# Substitutions in a nanobody against an HTH merR-type protein

The target is an HTH merR-type domain-containing protein from Actinomycetes.

Target sequence: MTVMETTATTADTCAGPEPAARRPDGRDQYTISEVVAFTGLTAHTLRWYERIGLMPHIDRSHTGQRRYTNRDLDWLDLVGKLRLTGMPVAGMVRYAEMVREGDHTYTDRFELLEATRRDVRERIAELQDTLAVLDRKINFYADAGRALASERS

Starting nanobody, numbered sequentially along the chain: QVQLQESGGGLVQPGGSLRLSCAASGRTSSNDDYSWFRQAPGKEREFVATALGEGGEIFYADSVQGRFTVSRDNAKNTVYLQMNSLKPEDTAVYYCAIDVWPSEDDWTEYWGQGTQVTVSS

Computed backbone of the complex, before any changes:
């Protein structure tokens, strides 16, 4: 069976659909629902980002509805990366403020991102140490398994 | 149309506790989001805490993490901010805000009038 008539198994719906292709620059106006689909963020999270000062100015249609752009999607992707690094909320808001303030903040932005890079490298080193512990445990059980198999032969 | 009324502010010594309340009246639901902000004299208003609706995430500013707890009682349309281990730096007017969702693609923001919290020896 076509896998379940593509009953689009629960796994498919849990993984969510693939994001739609972006519209060309100049025709890129997205609703909140479309941004949710592109980013996987909830509408509530997008609103929270706006409320705390993490979002740039979001354009409005002539009827007052929010309209996001490709630039906004790029910004949200960057924010997602910064969250994955463990950057505190205040750090991300400070970064957004510096971007809004203009080019004179480039050095400050560099310093913030450099500190974040250092933190990420430290976390990678910690995971590598943990991996070494796992490797030793795996080897122990592999040896124990071979000894057990030899007893049975 | 939504109105917010904060209460529970006051004078407290360092290390003390206060519990702020924000009661919403008007058309609200469990899907709405509540936030606390504060503004110290001469400073910009800053984020303190948010409780997202529908059992969503709770967020705290780094400066209050571990000391403040936000909670909500949807039956009473009320959000609370439990403030423990208070410091003089927590002195500010605390504002409640709600985002009301009339549809999936739209929200409207309302703010309370604020309640003063003063932490002083």
């Amino acid at each position: 069976m076509t896998v379940m008539e593509t009953t689009a198994t629960t796994a498919d719906t849990c993984a969510g659909p693939e994001p739609a292709a972006r519209r060309p620059d100049g025709r890129d106006q997205y609703t909140i629902s479309e941004v949710v689909a592109f980013t996987g963020l909830t509408a509530h999270t997008l609103r929270w980002y706006e409320r705390i000062g993490l979002m740039p100015h979001i354009d409005r249609s002539h009827t007052g509805q929010r309209r996001y752009t490709n630039r906004d999607l790029d910004w949200l992707d960057l924010v997602g990366k910064l969250r994955l690094t463990g950057m505190p909320v205040a750090g991300m808001v400070r970064y957004a403020e510096m971007v809004r303030e203009g080019d004179h903040t480039y050095t400050d932005r560099f310093e913030l991102l450099e500190a974040t890079r250092r933190d990420v490298r430290e976390r990678i080193a910690e995971l590598q140490d943990t991996l070494a512990v796992l490797d030793r445990k795996i080897n122990f059980y592999a040896d124990a398994g071979r000894a057990l198999a030899s007893e049975r032969s | 149309q939504v109105q917010l009324q904060e209460s529970g502010g006051g004078l407290v010594q360092p290390g003390g506790s206060l519990r702020l309340s924000c009661a919403a009246s008007g058309r609200t639901s469990s899907n709405d989001d509540y936030s606390w902000f504060r503004q110290a004299p001469g400073k910009e208003r800053e984020f303190v805490a948010t409780a997202l609706g529908e059992g969503g995430e709770i967020f705290y500013a780094d400066s209050v993490q571990g000391r403040f707890t936000v909670s909500r009682d949807n039956a009473k349309n009320t959000v609370y901010l439990q403030m423990n281990s208070l410091k003089p730096e927590d002195t500010a007017v605390y504002y409640c805000a709600i985002d009301v969702w009339p549809s999936e693609d739209d929200w409207t923001e309302y703010w309370g009038q604020g309640t003063q919290v003063t932490v002083s020896s």

The structures and changes in binding described here are all predicted, not measured.

## Asp33 to Glu

The first mutant lengthens binder Asp33, in CDR1, to Glu. The starting design, our reference, cannot be placed reliably on the target, so its contacts are unknown. This mutant is predicted to bind more weakly. It has no dependable pose either, leaving the loss unexplained.

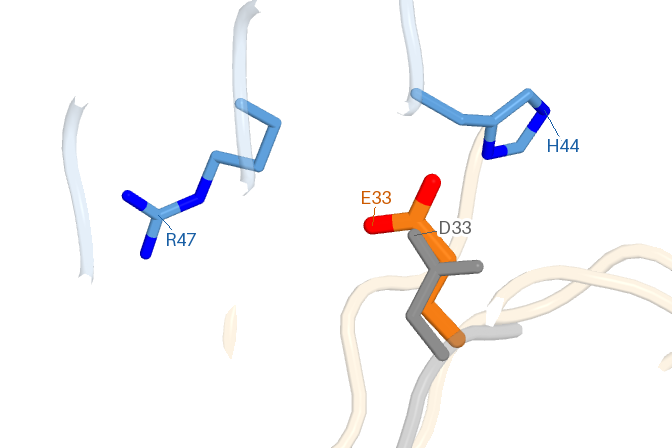
Asp33 to Glu near target His44 and Arg47, with the old side chain gray, the new one orange and target residues blue. The close-ups each come from a single predicted structure, whose polar contacts are dashed; the text counts only contacts that most of the models share.

## Leu52 to Glu, Glu104 to Arg and Trp107 to Arg

Once binder Leu52 in CDR2 becomes Glu, and Glu104 and Trp107 in CDR3 both become Arg, predicted binding weakens. The placement stays uncertain, and none of the three charge changes can be singled out.

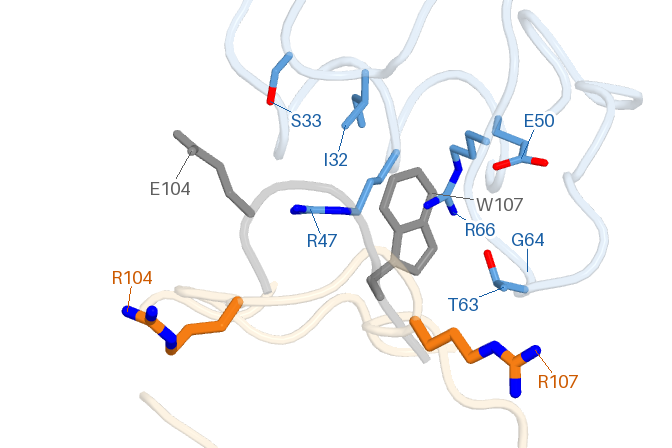
Trp107 to Arg and Glu104 to Arg, with target Ser33, Arg47, Glu50 and Arg66.

## Asp33 to Arg

Changing binder Asp33 to Arg reverses its charge. For predicted binding, this is detrimental. Repulsion from target arginines is conceivable, but there is no reliable structure to support it.

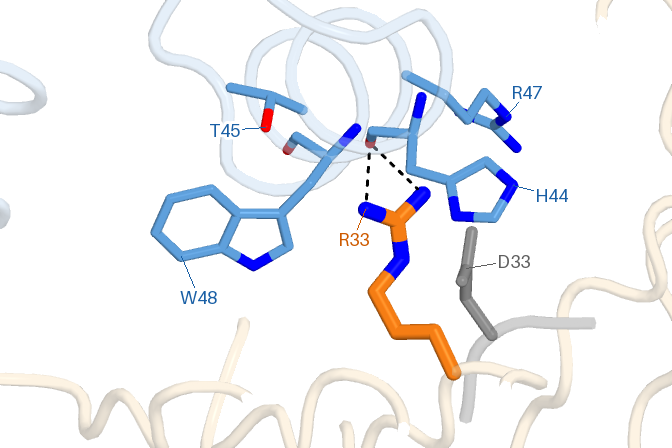
Asp33 to Arg, with target His44, Thr45, Arg47 and Trp48.

## Ser35 to Lys

Binder Ser35 to Lys puts a long, positive side chain in CDR1: a worse binder, by prediction. Size or charge could be responsible, as the contacts remain undefined.

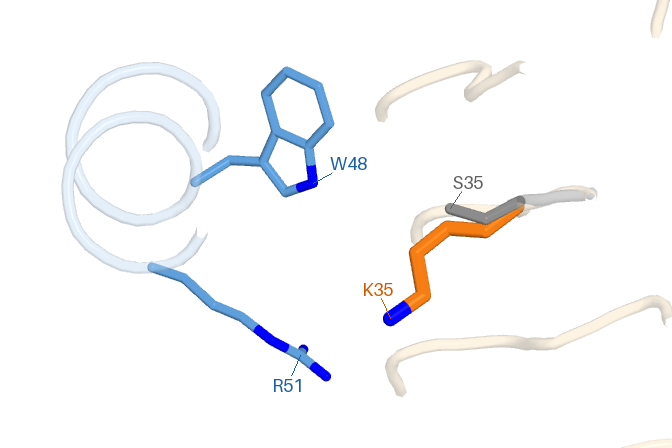
Ser35 to Lys near target Trp48 and Arg51, with the old binder laid onto the new pose.

## Phe59 to Leu

With binder Phe59 in CDR2 changed to Leu, the modelled complex seems about as tightly bound as before. Neither version docks convincingly, so this says little about the ring. The reference keeps Phe.

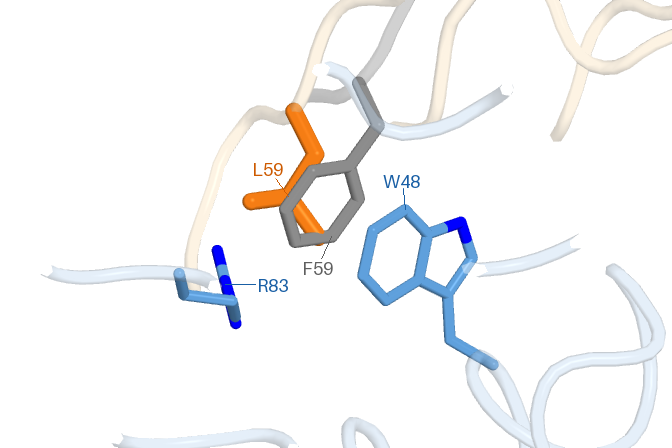
Phe59 to Leu, with target Trp48 and Arg83.

## Ser35 to Leu

Binder Ser35 to Leu adds bulk without charge. This mutant is expected to bind more weakly than the reference. Its pose is unresolved, but losses with both Lys and Leu suggest limited room here.

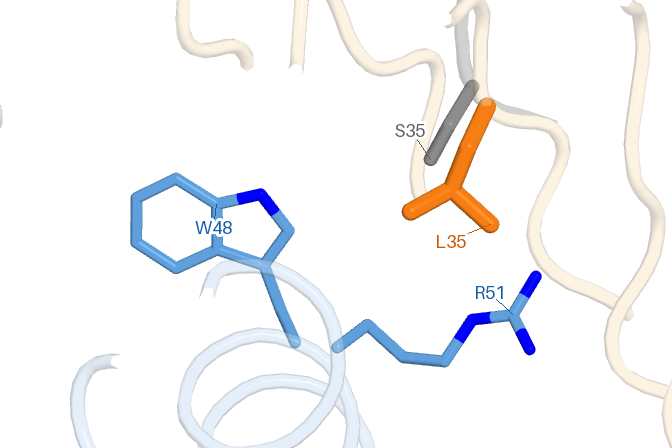
Ser35 to Leu, with target Trp48 and Arg51.

## Asp33 to Ser

Once binder Asp33 is trimmed to Ser, predicted binding is essentially neither tighter nor weaker, and Asp stays. There are still no trustworthy contacts, though the position seems to tolerate a short side chain better than Glu or Arg.

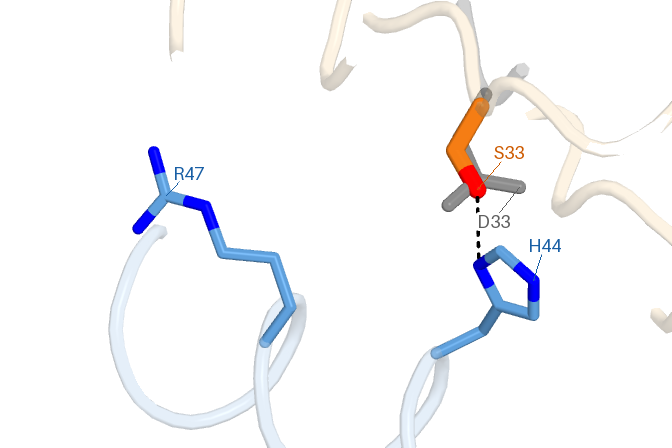
Asp33 to Ser, with target His44 and Arg47.

## Trp107 to Tyr

Binder Trp107 to Tyr exchanges an indole with no assignable contacts for a phenol. As far as predicted binding goes, this is beneficial, and the mutant becomes the reference.

A credible pose now emerges. Tyr107 lies against target Ile32, Arg47 and Arg66, and hydrogen-bonds to both arginines and Glu50. A smaller ring with a hydroxyl plausibly suits this charged patch in this pose.

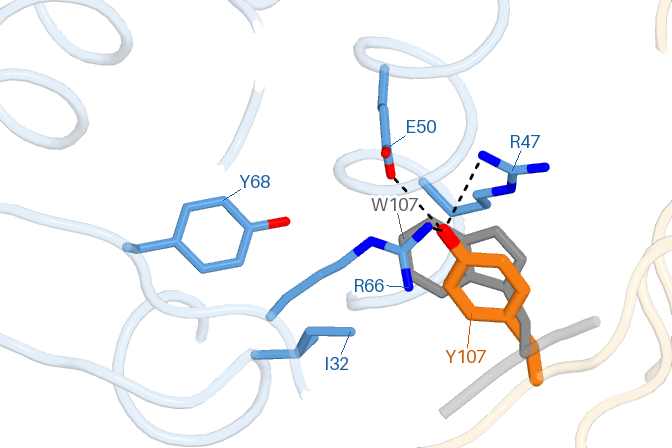
Trp107 to Tyr, with target Ile32, Arg47, Glu50 and Arg66.

## Tyr107 to Lys

Binder Tyr107 to Lys removes that ring from between target Arg47 and Arg66: a far worse binder in the prediction. The defined pose disappears, perhaps because a positive charge now faces two arginines.

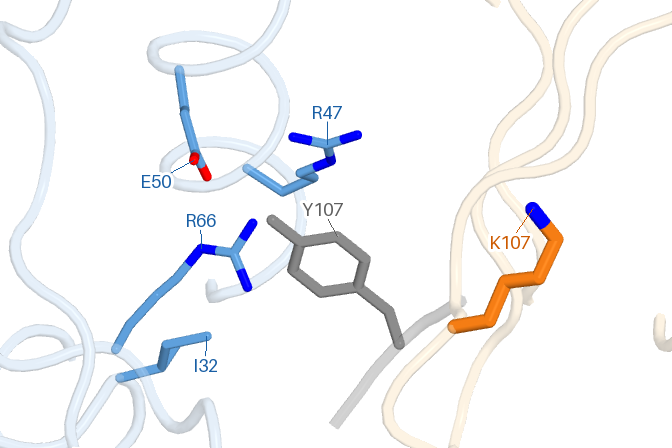
Tyr107 to Lys near target Ile32, Arg47, Glu50 and Arg66, with the mutant laid onto the earlier pose.

## Glu109 to Tyr

Binder Glu109, in CDR3, forms salt bridges with target Arg47 and Arg51. With Tyr in its place, the modelled complex seems more loosely bound. The binder no longer docks reliably, suggesting that the carboxylate helps anchor it.

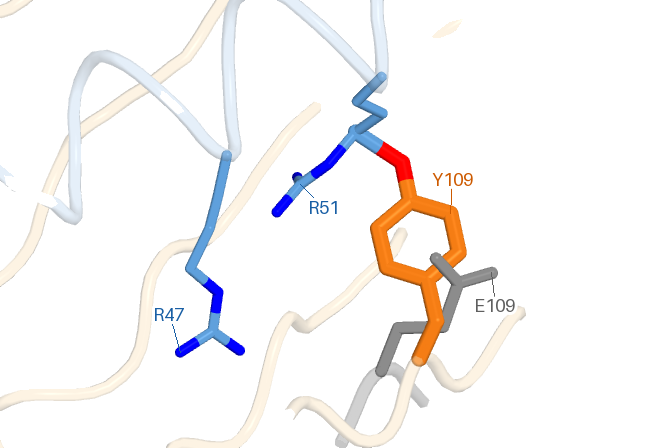
Glu109 to Tyr, with target Arg47 and Arg51.

## Thr50 to Ser, Phe59 to Tyr and Pro102 to Ile

This mutant combines binder Thr50 to Ser and Phe59 to Tyr in CDR2 with Pro102 to Ile in CDR3. Thr50 and Phe59 rest against target Trp48, with Thr50 also hydrogen-bonding to it, while Pro102 has no persistent contact. The mutant is predicted to bind more strongly and becomes the reference.

Ser50 keeps the hydrogen bond, Tyr59 keeps the packing, and Ile102 still has no steady partner. Binder Leu52 now meets target Trp48, binder Asp105 reaches target Thr31, and binder Asp33 replaces Asp99 in a salt bridge with target Arg47. Hydrogen bonds to target His44 and Arg66 are lost. The interface may simply settle better, but no single substitution can take the credit.

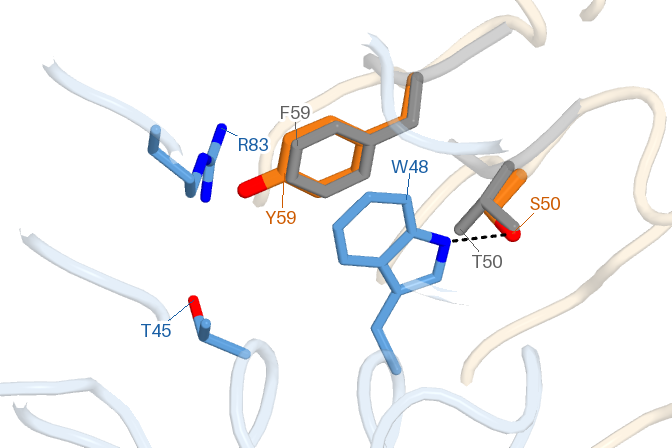
Phe59 to Tyr and Thr50 to Ser, with target Thr45, Trp48 and Arg83.

## Tyr107 to Asn

Binder Tyr107 touches target Ile32, Arg47 and Arg66, hydrogen-bonding to Glu50 and, through its backbone, to Arg66. Once Asn replaces it, the binder is predicted to be far tighter, and this is the new reference.

The pose shifts. Asn107 hydrogen-bonds to both arginines, the backbone of binder Ser103 and Glu104 bonds to target Arg47, and Glu104 meets target Ser33. Some contacts go, including the salt bridge from binder Asp33. The small amide probably lets CDR3 close around target Arg47.

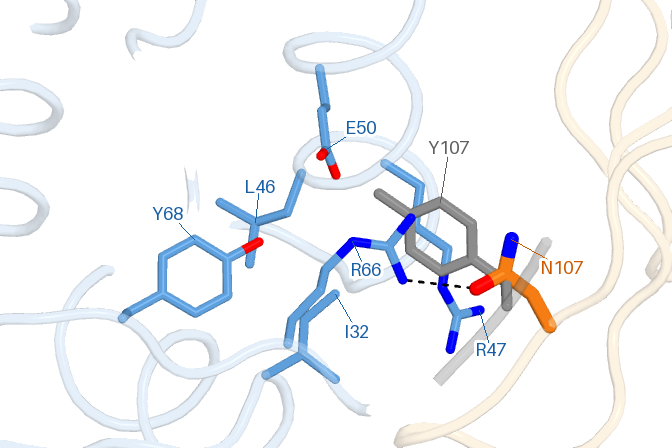
Tyr107 to Asn, with target Ile32, Arg47, Glu50 and Arg66.

## Ser50 to Asp

Binder Ser50, hydrogen-bonded to target Trp48, changes to Asp. For computed binding, this is strongly detrimental.

Asp50 keeps that bond and even gains a salt bridge with target Arg51. However, binder Asp99 loses its packing against that arginine, binder Glu109 loses its bridge to it, and binder Asn107 loses its hydrogen bond to target Arg47. The new acid seems to compete with CDR3 for an arginine that already has partners.

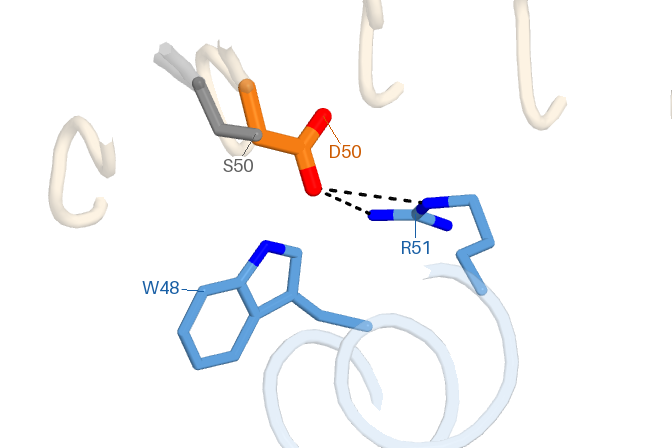
Ser50 to Asp, with target Trp48 and Arg51.

## Ser50 to Asn, Tyr59 to Trp and Trp101 to Gln

Binder Ser50 and Tyr59 contact target Trp48, while Trp101 in CDR3 covers target Ala43, His44 and Arg47. They become Asn, Trp and Gln, respectively. The prediction: a worse binder.

Trp59 spreads across target Trp48, Tyr49, Arg83, Val89 and Met92. But Asn50 lacks the serine's hydrogen bond, and Gln101, though bonded to target Arg47, gives up Ala43 and His44. These losses may outweigh the broader packing, although the effects cannot be separated here.

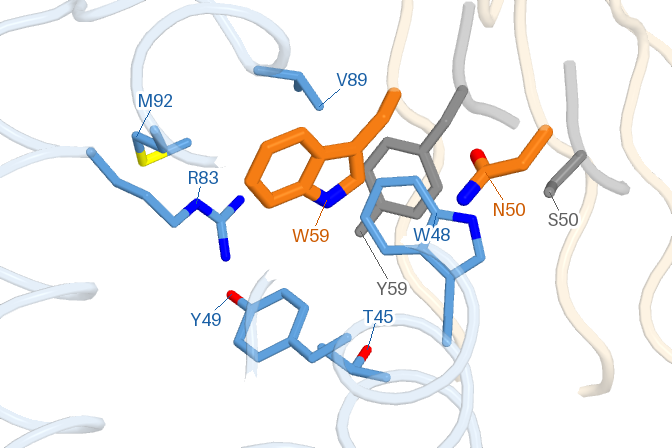
Tyr59 to Trp and Ser50 to Asn, with target Trp48, Tyr49, Arg83, Val89 and Met92.

## Asp33 to Asn, Tyr59 to Phe and Asn107 to Trp

Binder Asp33 hydrogen-bonds to target His44, Tyr59 leans on target Trp48, and Asn107 bonds to target Arg47 and Arg66. With these changed to Asn, Phe and Trp, respectively, the modelled complex seems more tightly bound, and all three are carried forward.

Asn33 bonds to the backbone of target His44, Phe59 touches target Trp48 and Arg83, and Trp107 lies against target His44 and Arg47. Binder Asn31, Phe47 and Glu57 gain contacts with target His44, Val89 and Thr45, respectively, while the CDR3 backbone bonds to target Arg47 go. Closer enclosure of His44 may explain the collective gain. Trp107 earlier fared worse than Tyr, so its value may depend on its surroundings.

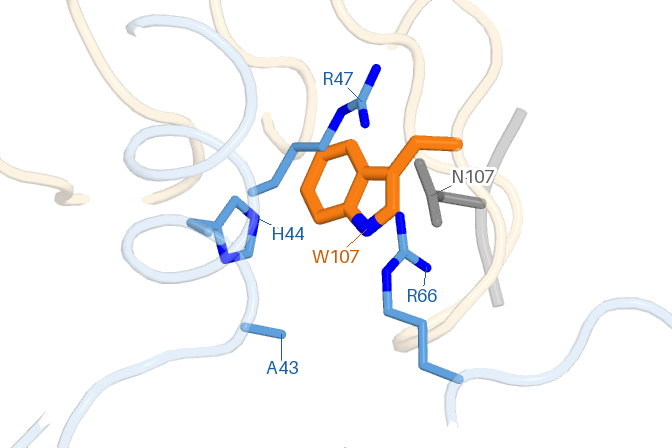
Asn107 to Trp, with target Ala43, His44, Arg47 and Arg66.

## Ser50 to Asn

Binder Ser50, which touches and hydrogen-bonds to target Trp48, now changes to Asn alone. This mutant is predicted to bind more weakly than the reference. Asn50 still touches the ring but loses the bond, and binder Glu57 and Trp111 lose contacts with target Thr45 and Arg51, respectively. A small hydroxyl apparently fits better than an amide.

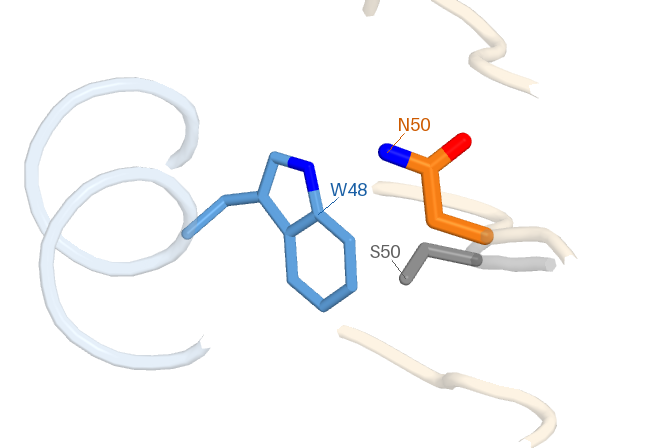
Ser50 to Asn, with target Trp48.

## Asn33 to Gly, Glu57 to Ile and Asp105 to Glu

Binder Asn33 holds target His44, and Glu57 in CDR2 hydrogen-bonds to target Thr45. Binder Asp105 sits against target Ile32, Gln65 and Arg66, gripping the arginine through a salt bridge and hydrogen bonds. Once they become Gly, Ile and Glu, respectively, predicted binding is far weaker. No reliable pose survives, possibly because three polar anchors are disturbed together.

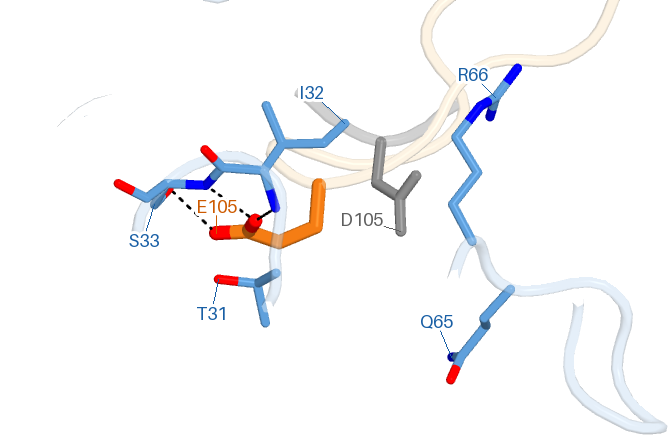
Asp105 to Glu, with target Ile32, Gln65 and Arg66.

## Asp33 to Asn, Thr50 to Ser and Pro102 to Ile together

The best design overall is: QVQLQESGGGLVQPGGSLRLSCAASGRTSSNDNYSWFRQAPGKEREFVASALGEGGEIFYADSVQGRFTVSRDNAKNTVYLQMNSLKPEDTAVYYCAIDVWISEDDWTEYWGQGTQVTVSS

Binder positions 59 and 107 have reverted, leaving just these three substitutions. The design is predicted to bind far better than the start, with moderate confidence in its interface.

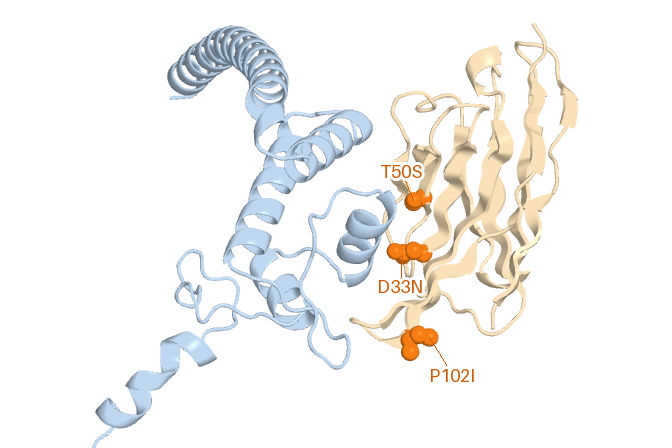
The final complex, with the target pale blue, the binder pale orange and side chains that differ from the start as orange spheres.

## What this target wants from a binder

The predictions favor well-placed acids in CDR3: binder Asp99 and Glu109 against target Arg47 and Arg51, and binder Asp105 against target Arg66. Of these, only Glu109 is tested alone.

Around target Trp48, they favor hydrophobic packing from binder Phe47, Leu52 and Phe59, with a small hydroxyl at position 50. Target His44 takes hydrogen bonds from binder Asn31 and Asn33 and aromatic cover from Trp101 and Trp107. The binder's framework also contributes, with Phe37 and Trp111 against target Arg51.

Binder position 107 accepts an aromatic or a neutral amide, depending on context, but fares badly with Lys. The predictions also disfavor replacing the acid at 109 with Tyr, putting Asp or Asn at 50 and, in the starting design, longer side chains at 33 or 35. A new salt bridge can be a poor trade when it disrupts existing contacts.